Fitting a nanobody to an ATP-binding sugar transporter

How does a binder grip a surface that is greasy in one spot and charged just beside it? That is the problem on this target, an ATP-binding sugar transporter, or possibly one domain of it. Its strands offer hydrophobic side chains, exposed backbone and an arginine, with aspartates nearby. Covering the hydrophobic parts pays, but burying a polar group without a partner costs.

Here is the target: MPLPLKKAVDSLFNRCGTIGNYQGRGVLFLLIEPDEVVGVGFVKAHTDTHFMKIRMSDAPDLAVGDTIETDAVTYRVHKEPVKDIHNLVWSVDVLCN

And here is the starting nanobody: QVQLQESGGGLVQAGGSLRLSCAASGSISSSDNLGWYRQAPGKQRELVAAILPSGTIGYANSVKGRFTISRDNAANTVYLQMNSLKPEDTAVYYCNVASYSGRRTYDNYWGQGTQVTVSS

A model of the two together, with the target as the first chain:
Amino acid sequence: MPLPLKKAVDSLFNRCGTIGNYQGRGVLFLLIEPDEVVGVGFVKAHTDTHFMKIRMSDAPDLAVGDTIETDAVTYRVHKEPVKDIHNLVWSVDVLCN
Amino acid sequence: QVQLQESGGGLVQAGGSLRLSCAASGSISSSDNLGWYRQAPGKQRELVAAILPSGTIGYANSVKGRFTISRDNAANTVYLQMNSLKPEDTAVYYCNVASYSGRRTYDNYWGQGTQVTVSS
Repeated sequence: MPLPLKKAVDSLFNRCGTIGNYQGRGVLFLLIEPDEVVGVGFVKAHTDTHFMKIRMSDAPDLAVGDTIETDAVTYRVHKEPVKDIHNLVWSVDVLCN
Repeated sequence: QVQLQESGGGLVQAGGSLRLSCAASGSISSSDNLGWYRQAPGKQRELVAAILPSGTIGYANSVKGRFTISRDNAANTVYLQMNSLKPEDTAVYYCNVASYSGRRTYDNYWGQGTQVTVSS
């Protein structure tokens, strides 16, 4: 794996990531607003679906149904996590509660 | 197997400080995920601070700027310095070590907890 790409990923997560509890350990994640929520005003406030990025090094065991907990919100992995082409980052759909 | 013992809890006035220590009986690897958690009455246990295997440190938003997690690898000890304490910080605080055990699984080790009570 090219060192510059891994360093760039790590730098992004270190600068922009949010810490959460995943099965008794801290993991960094990024939330990305889903495009399908835009344009449905009031209904947007009722959707719990979010798009999340998690480094594979932090959560190699990530699976459907797992939770990532913060002091405000618990996220549940909704669909099978998808690896990027470099095997550095999980892309996951999560539900809020 | 790693056994963890927290110490340093107690009663403190709002605005005060406490330093929690977590002594480990076994070795803590540089690849272990370290954390401090807390549980207030009637609430779920929540992550307060973590040191990730990468060396990255993260804090819950409610404690950023007030709490500092650190480790002393030679002493097998994890610390939580808590400053500017508020009554809402009142909880039992738990130390946690998560060690990768292979086959994409982790073993979690928890201390018994130390009570922190912040009076107004």

Numbering runs sequentially along each chain, with no antibody scheme. Every structure and every effect on binding comes from computation rather than experiment.

At the start, the binder's CDR2 loop lies over the target's Ile19 and Leu28, CDR1 and CDR3 meet at the target's Arg25, and framework Tyr37 hydrogen-bonds to the target's Asn21 and nearby backbone. All swaps are in the binder, each made on the best design so far, which we call the working design.

1. With Leu52Tyr, the binder is predicted to rank far below the working design. Leu52, in CDR2, rests against the target's Gly26 and Leu28, whereas the tyrosine variant finds no reliable binding position. A glycine lets a partner come very close to the backbone, and a long, rigid phenol probably cannot fit that space.

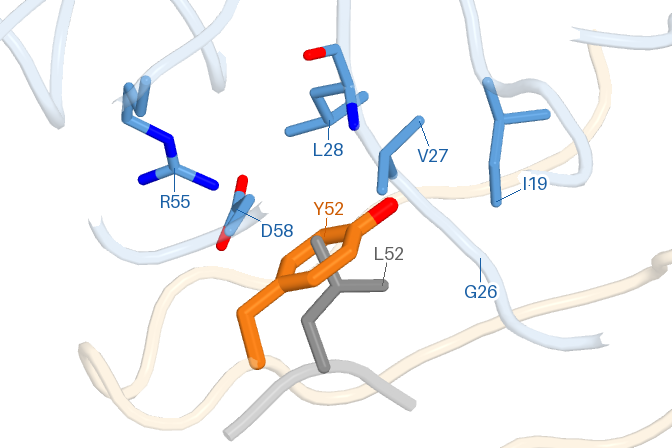
Leu52Tyr near the target's Gly26, Val27 and Leu28, with the old side chain gray, the new one orange and target residues blue. Throughout, dashed lines are the polar contacts of just the one model drawn; the description keeps to bonds found in a majority of the models.

2. For Tyr59Leu + Arg104Tyr + Tyr106Ile + Asn108Phe, the computed verdict is an impaired binder. In CDR3, Arg104 gives up its hydrogen bond to the backbone of the target's Pro60, and Ile106 loses the tyrosine's packing on Arg25 and Pro60. Phe108 trades a hydrogen bond to the target's Gln23 backbone for packing on Gln23 and Gly24, while CDR2 position 59 still just grazes Ile19. The new packing apparently fails to repay the losses, though we cannot single out one swap.

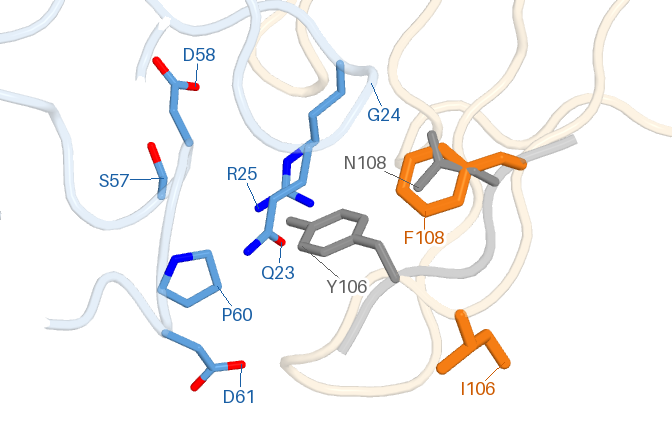
Tyr106Ile and Asn108Phe near the target's Gln23, Gly24, Arg25 and Pro60.

3. The Arg104Gly variant, set against the working design, is predicted to bind about equally well. Glycine keeps none of the arginine's contacts with the target's Pro60 and Asp61, but it also removes a positive charge near the target's Lys83. Elsewhere, the binder's Asn61 gains a backbone hydrogen bond to the target's Asp71. Either these changes cancel or the arginine contributes little, and we keep Arg104.

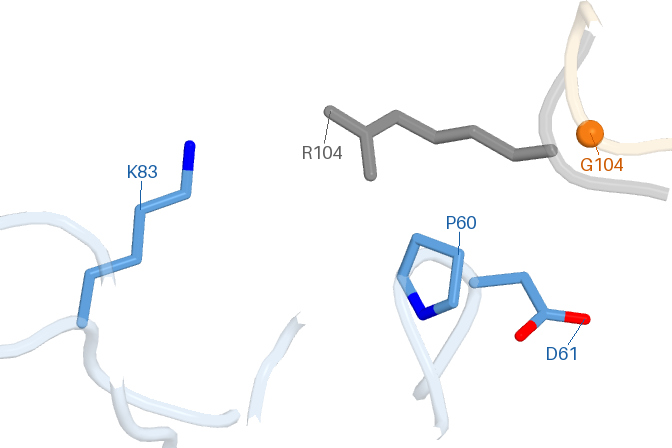
Arg104Gly beside the target's Pro60, Asp61 and Lys83.

4. Asn33Asp + Gly58Phe + Asn96Gln + Arg104Tyr gives a much weaker predicted hit, with no dependable placement on the target. In the working design, Asn33 of CDR1 packs on the target's Arg25 and hydrogen-bonds to the Gly26 backbone, while Gly58 and Asn96 make only glancing contact. Aspartate might seem to suit a nearby arginine, but it lacks the amide's ability to donate a hydrogen bond. That is one possible cause among these swaps.

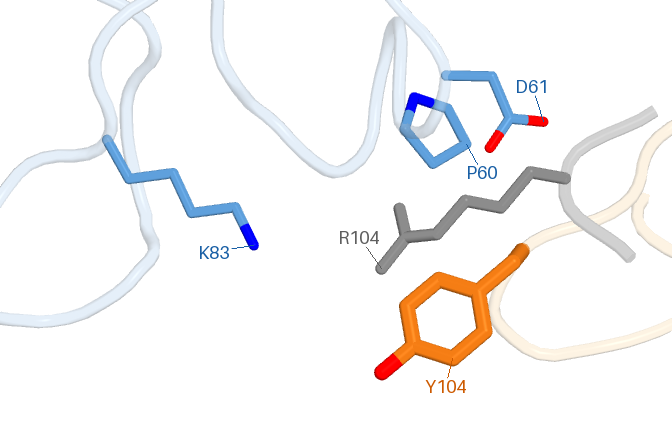
Arg104Tyr with the target's Pro60, Asp61 and Lys83.

5. Think of Asn33Ser + Thr56Gln + Ala98Val + Tyr106Leu as a large downgrade to predicted binding. The binder's Asn33, Ala98 and Tyr106 all pack on the target's Arg25, and Thr56 hydrogen-bonds to its Asn14 and touches Leu28. The variant yields no trustworthy complex. Reshaping so much of the arginine's surroundings at once may be the trouble.

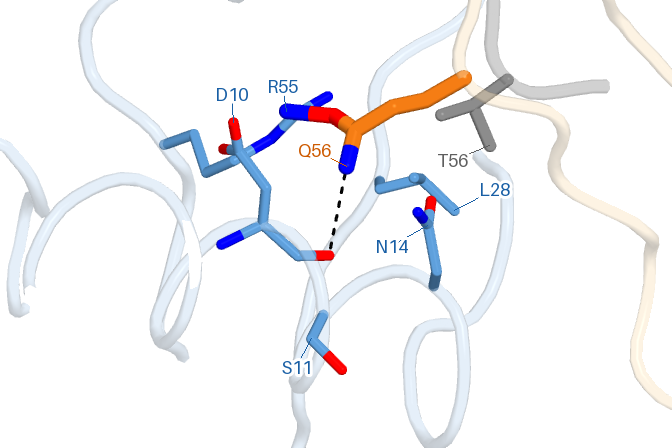
Thr56Gln near the target's Asn14, Leu28 and Arg55.

6. With Gly58Asn, the binder likely ranks well below the working design. This CDR2 glycine only brushes the target's Ile19, yet with asparagine there the model cannot settle on a binding position. Lost contacts hardly explain that. Perhaps the polar amide sits badly against the target's hydrophobic Ile19 and Leu28.

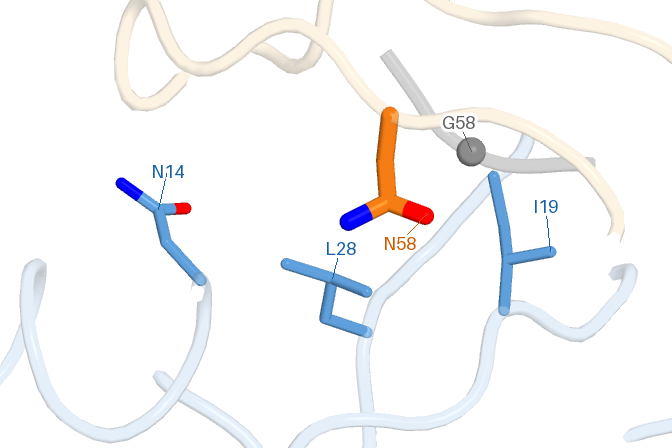
Gly58Asn facing the target's Asn14, Ile19 and Leu28.

7. Next is Ala98Tyr, and the predicted verdict is a severely impaired binder. The methyl group of Ala98, in CDR3, lies against the target's Arg25, and no convincing complex forms with tyrosine. Aromatic rings often stack well on arginine, but they need room, and this position probably has little.

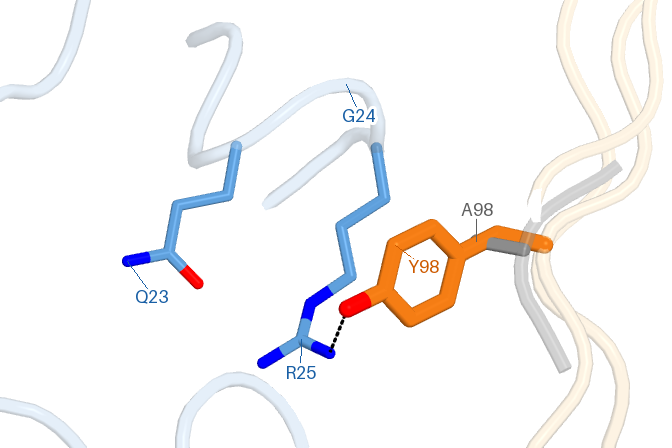
Ala98Tyr beside the target's Gln23, Gly24 and Arg25.

8. Set against the working design, Asn96Trp + Tyr106Val is an equivalent binder in the prediction. Trp96, at the base of CDR3, packs on the target's Arg25, which the asparagine scarcely reached. Val106 keeps Arg25 but loses Pro60. Meanwhile the binder's Asn33 and Tyr37 lose some contacts, and its Thr56 gains the target's Asp10 and Arg55. This looks like an even trade, and neither swap is kept.

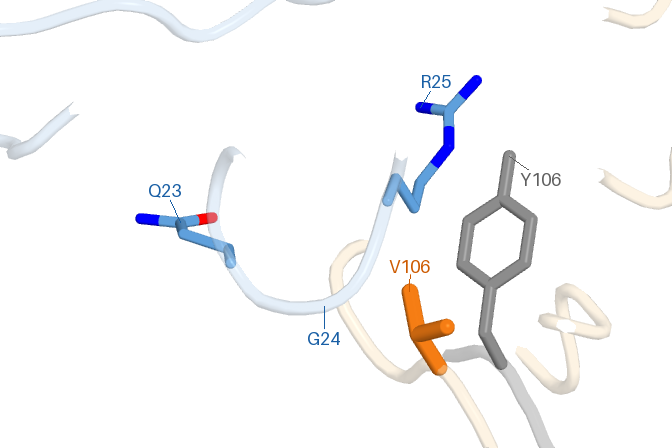
Tyr106Val near the target's Gln23, Gly24 and Arg25, with the old binder laid onto the new pose.

9. The binder with Asn33Gln + Gly58Pro is a far weaker hit in the model, and its position on the target becomes uncertain. Glutamine keeps the amide but adds a carbon, so it may overshoot the target's Gly26 backbone. Proline, near the target's Ile19, restricts the binder's backbone and removes an NH. Either could be responsible.

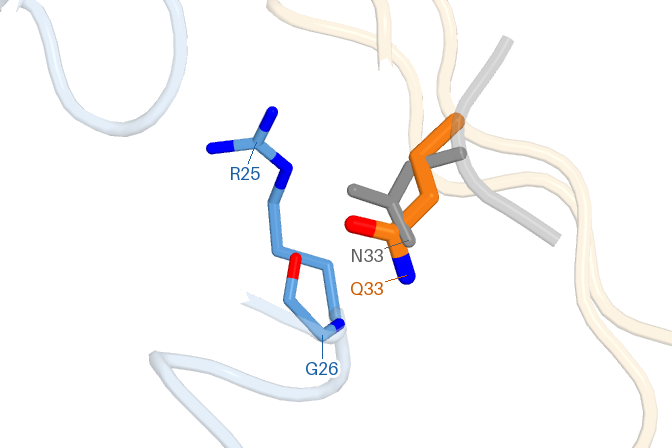
Asn33Gln with the target's Arg25 and Gly26.

10. Asn33Leu + Ala50Gln amounts to a steep downgrade in expected binding, again without a credible complex. Leucine is roughly asparagine's size, but its side chain cannot hydrogen-bond to the target's Gly26. In CDR2, glutamine puts a long polar group where a methyl packed on the target's Ile19. Both are plausible mismatches, and this variant cannot separate them.

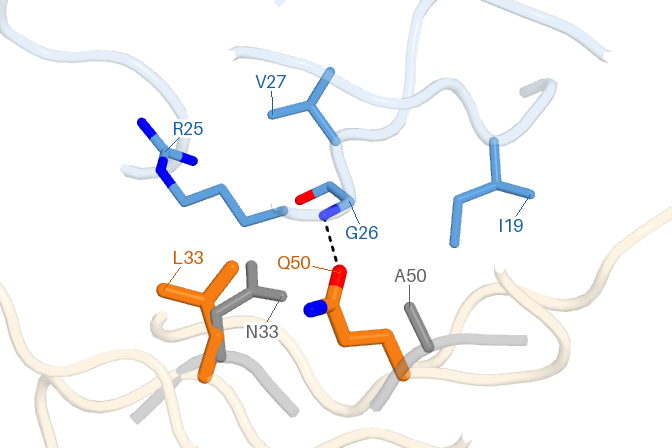
Ala50Gln and Asn33Leu near the target's Ile19, Arg25 and Gly26.

11. With Ala50Ser + Tyr59Ser + Arg104Phe + Tyr106Glu, the binder is expected to rank far below the working design. Ser50 still packs on the target's Ile19 and Ser59 still skims it, but neither Phe104 nor Glu106 holds a steady contact. The binder shifts: its Ala98 leaves the target's Arg25, and its Tyr37 loses the hydrogen bonds to the Gly24 and Arg25 backbone. New contacts, such as the binder's Tyr100 on Arg25, apparently do not compensate.

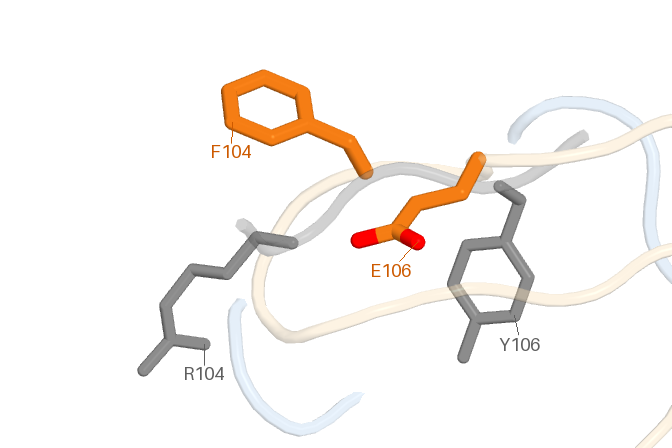
Tyr106Glu and Arg104Phe, with the old binder laid onto the new pose and no target residue close enough to draw.

12. For Asn33Phe + Arg104Lys, the computed verdict is a badly impaired binder, with no well-defined placement. Lysine keeps the positive charge near the target's Asp61, and even glycine is tolerated at that position. Suspicion therefore falls on Phe33, a bulky ring replacing a hydrogen bond to the target's Gly26, although it is not tested alone.

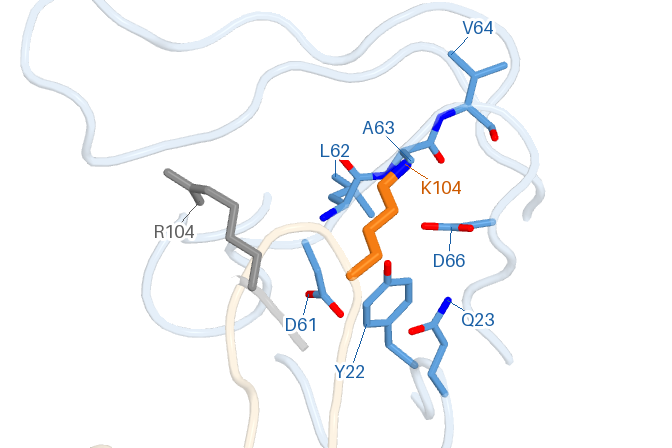
Arg104Lys near the target's Gln23, Asp61 and Leu62, with the variant laid onto the earlier design's pose.

13. The Thr56Gly + Gly58Ala + Tyr59Phe + Asn96Thr variant is predicted to be a stronger binder than the working design. Gly56 surrenders the hydrogen bond to the target's Asn14, while Ala58 packs on its Ile19 and Leu28. Phe59 and Thr96 remain marginal contacts. The binder's Pro53 now meets the target's Asp58, and its Ser54 engages both Arg55 and Asp58, so CDR2 may be settling into a better fit. The credit belongs to the set, and this becomes the working design.

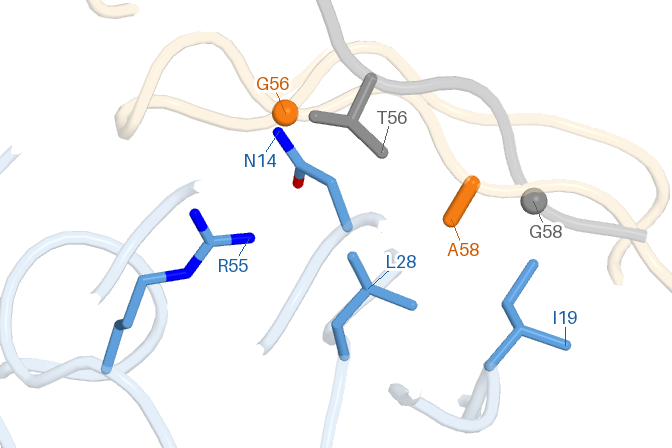
Thr56Gly and Gly58Ala over the target's Asn14, Ile19, Leu28 and Arg55.

14. Ser54Thr + Ala58Phe gives a stronger predicted hit than the new working design. Phe58 covers the target's Ile19 and Leu28 and reaches Asn14. Thr54 loses the serine's hydrogen bonds to the target's Arg55 and Asp58, and only lightly touches Asp10, Asn14 and Arg55. The binder's Leu52 gains the target's Ile19 but loses Val27 and Asp58. It is tempting to credit the ring, but the swaps come together, and both are carried forward.

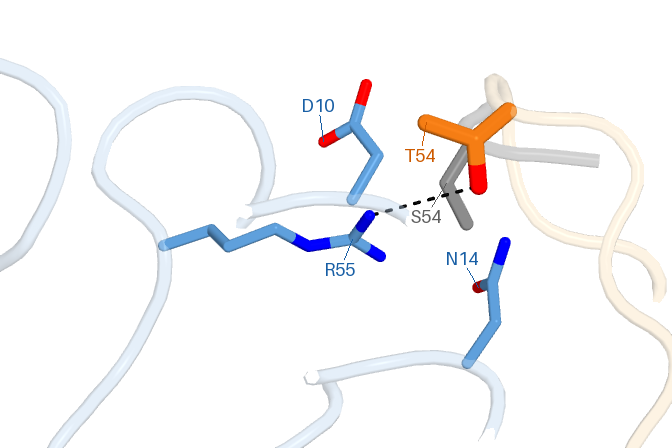
Ser54Thr near the target's Asp10, Asn14 and Arg55, with the old binder laid onto the new pose.

15. Think of Asn33Val as a major downgrade to modelled binding. Asparagine packs on the target's Arg25 and bonds to the Gly26 backbone, whereas valine leaves the binder without a reliable position. Here the swap stands alone, and every other replacement of Asn33 has accompanied the same result. The site probably needs an amide of just this reach.

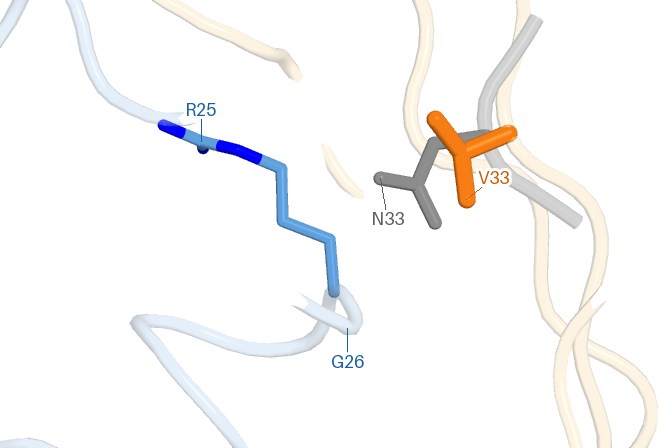
Asn33Val beside the target's Arg25 and Gly26, with the variant laid onto the earlier design's pose.

16. With Phe58Gly, the binder likely ranks above the working design. The ring's packing on the target's Asn14, Ile19 and Leu28 dwindles to a faint touch on Ile19. In exchange, the binder's Leu47 regains the target's Gly20, Leu52 moves from Ile19 back to Val27, and Thr54 packs on Asp10. The ring seems to have been tolerated while keeping its neighbors from their best fit. We keep the glycine.

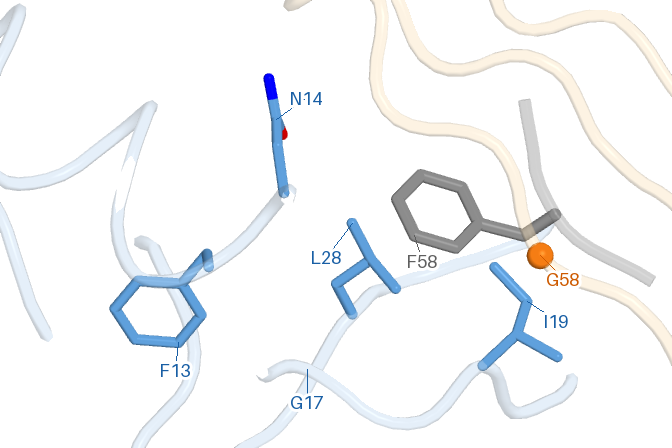
Phe58Gly near the target's Asn14, Ile19 and Leu28.

That variant is the best overall, with a confidently modelled interface and far better predicted binding than the start. It carries Ser54Thr + Thr56Gly + Tyr59Phe + Asn96Thr, with position 58 back at glycine.

Its sequence is: QVQLQESGGGLVQAGGSLRLSCAASGSISSSDNLGWYRQAPGKQRELVAAILPTGGIGFANSVKGRFTISRDNAANTVYLQMNSLKPEDTAVYYCTVASYSGRRTYDNYWGQGTQVTVSS

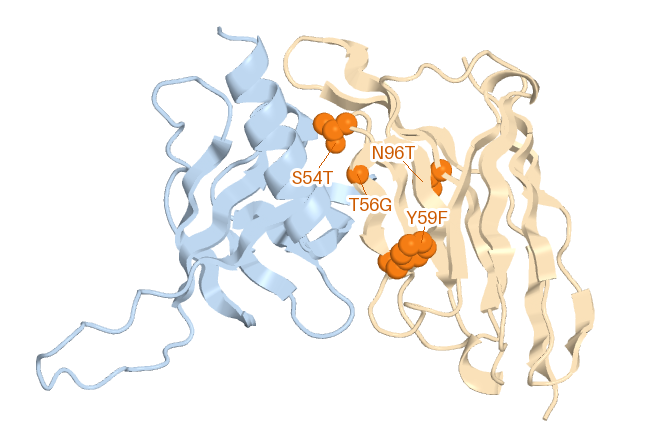
The final complex, with the target pale blue, the binder pale orange and side chains that differ from the start as orange spheres.

So what does this target want? Around its Gly24, Arg25 and Gly26, the predictions favor precise hydrogen bonds from the binder's Asn33 and Tyr37, with a small Ala98 against the arginine. Tyr106 adds packing on the target's Arg25 and Pro60, though valine is tolerated alongside Trp96, and Arg104 appears dispensable.

Over the target's Ile19 and Leu28, they favor modest nonpolar side chains, the binder's Ala50 and Leu52, with glycines at 56 and 58. In that setting, Thr54 hydrogen-bonds to the target's Asn14 and Arg55, though neither it nor Gly56 is tested alone.

The predictions argue against replacing Asn33, putting tyrosine at 52 or 98, or placing asparagine at 58. On this surface, they favor leaving room for a close fit over adding bulk to gain contacts.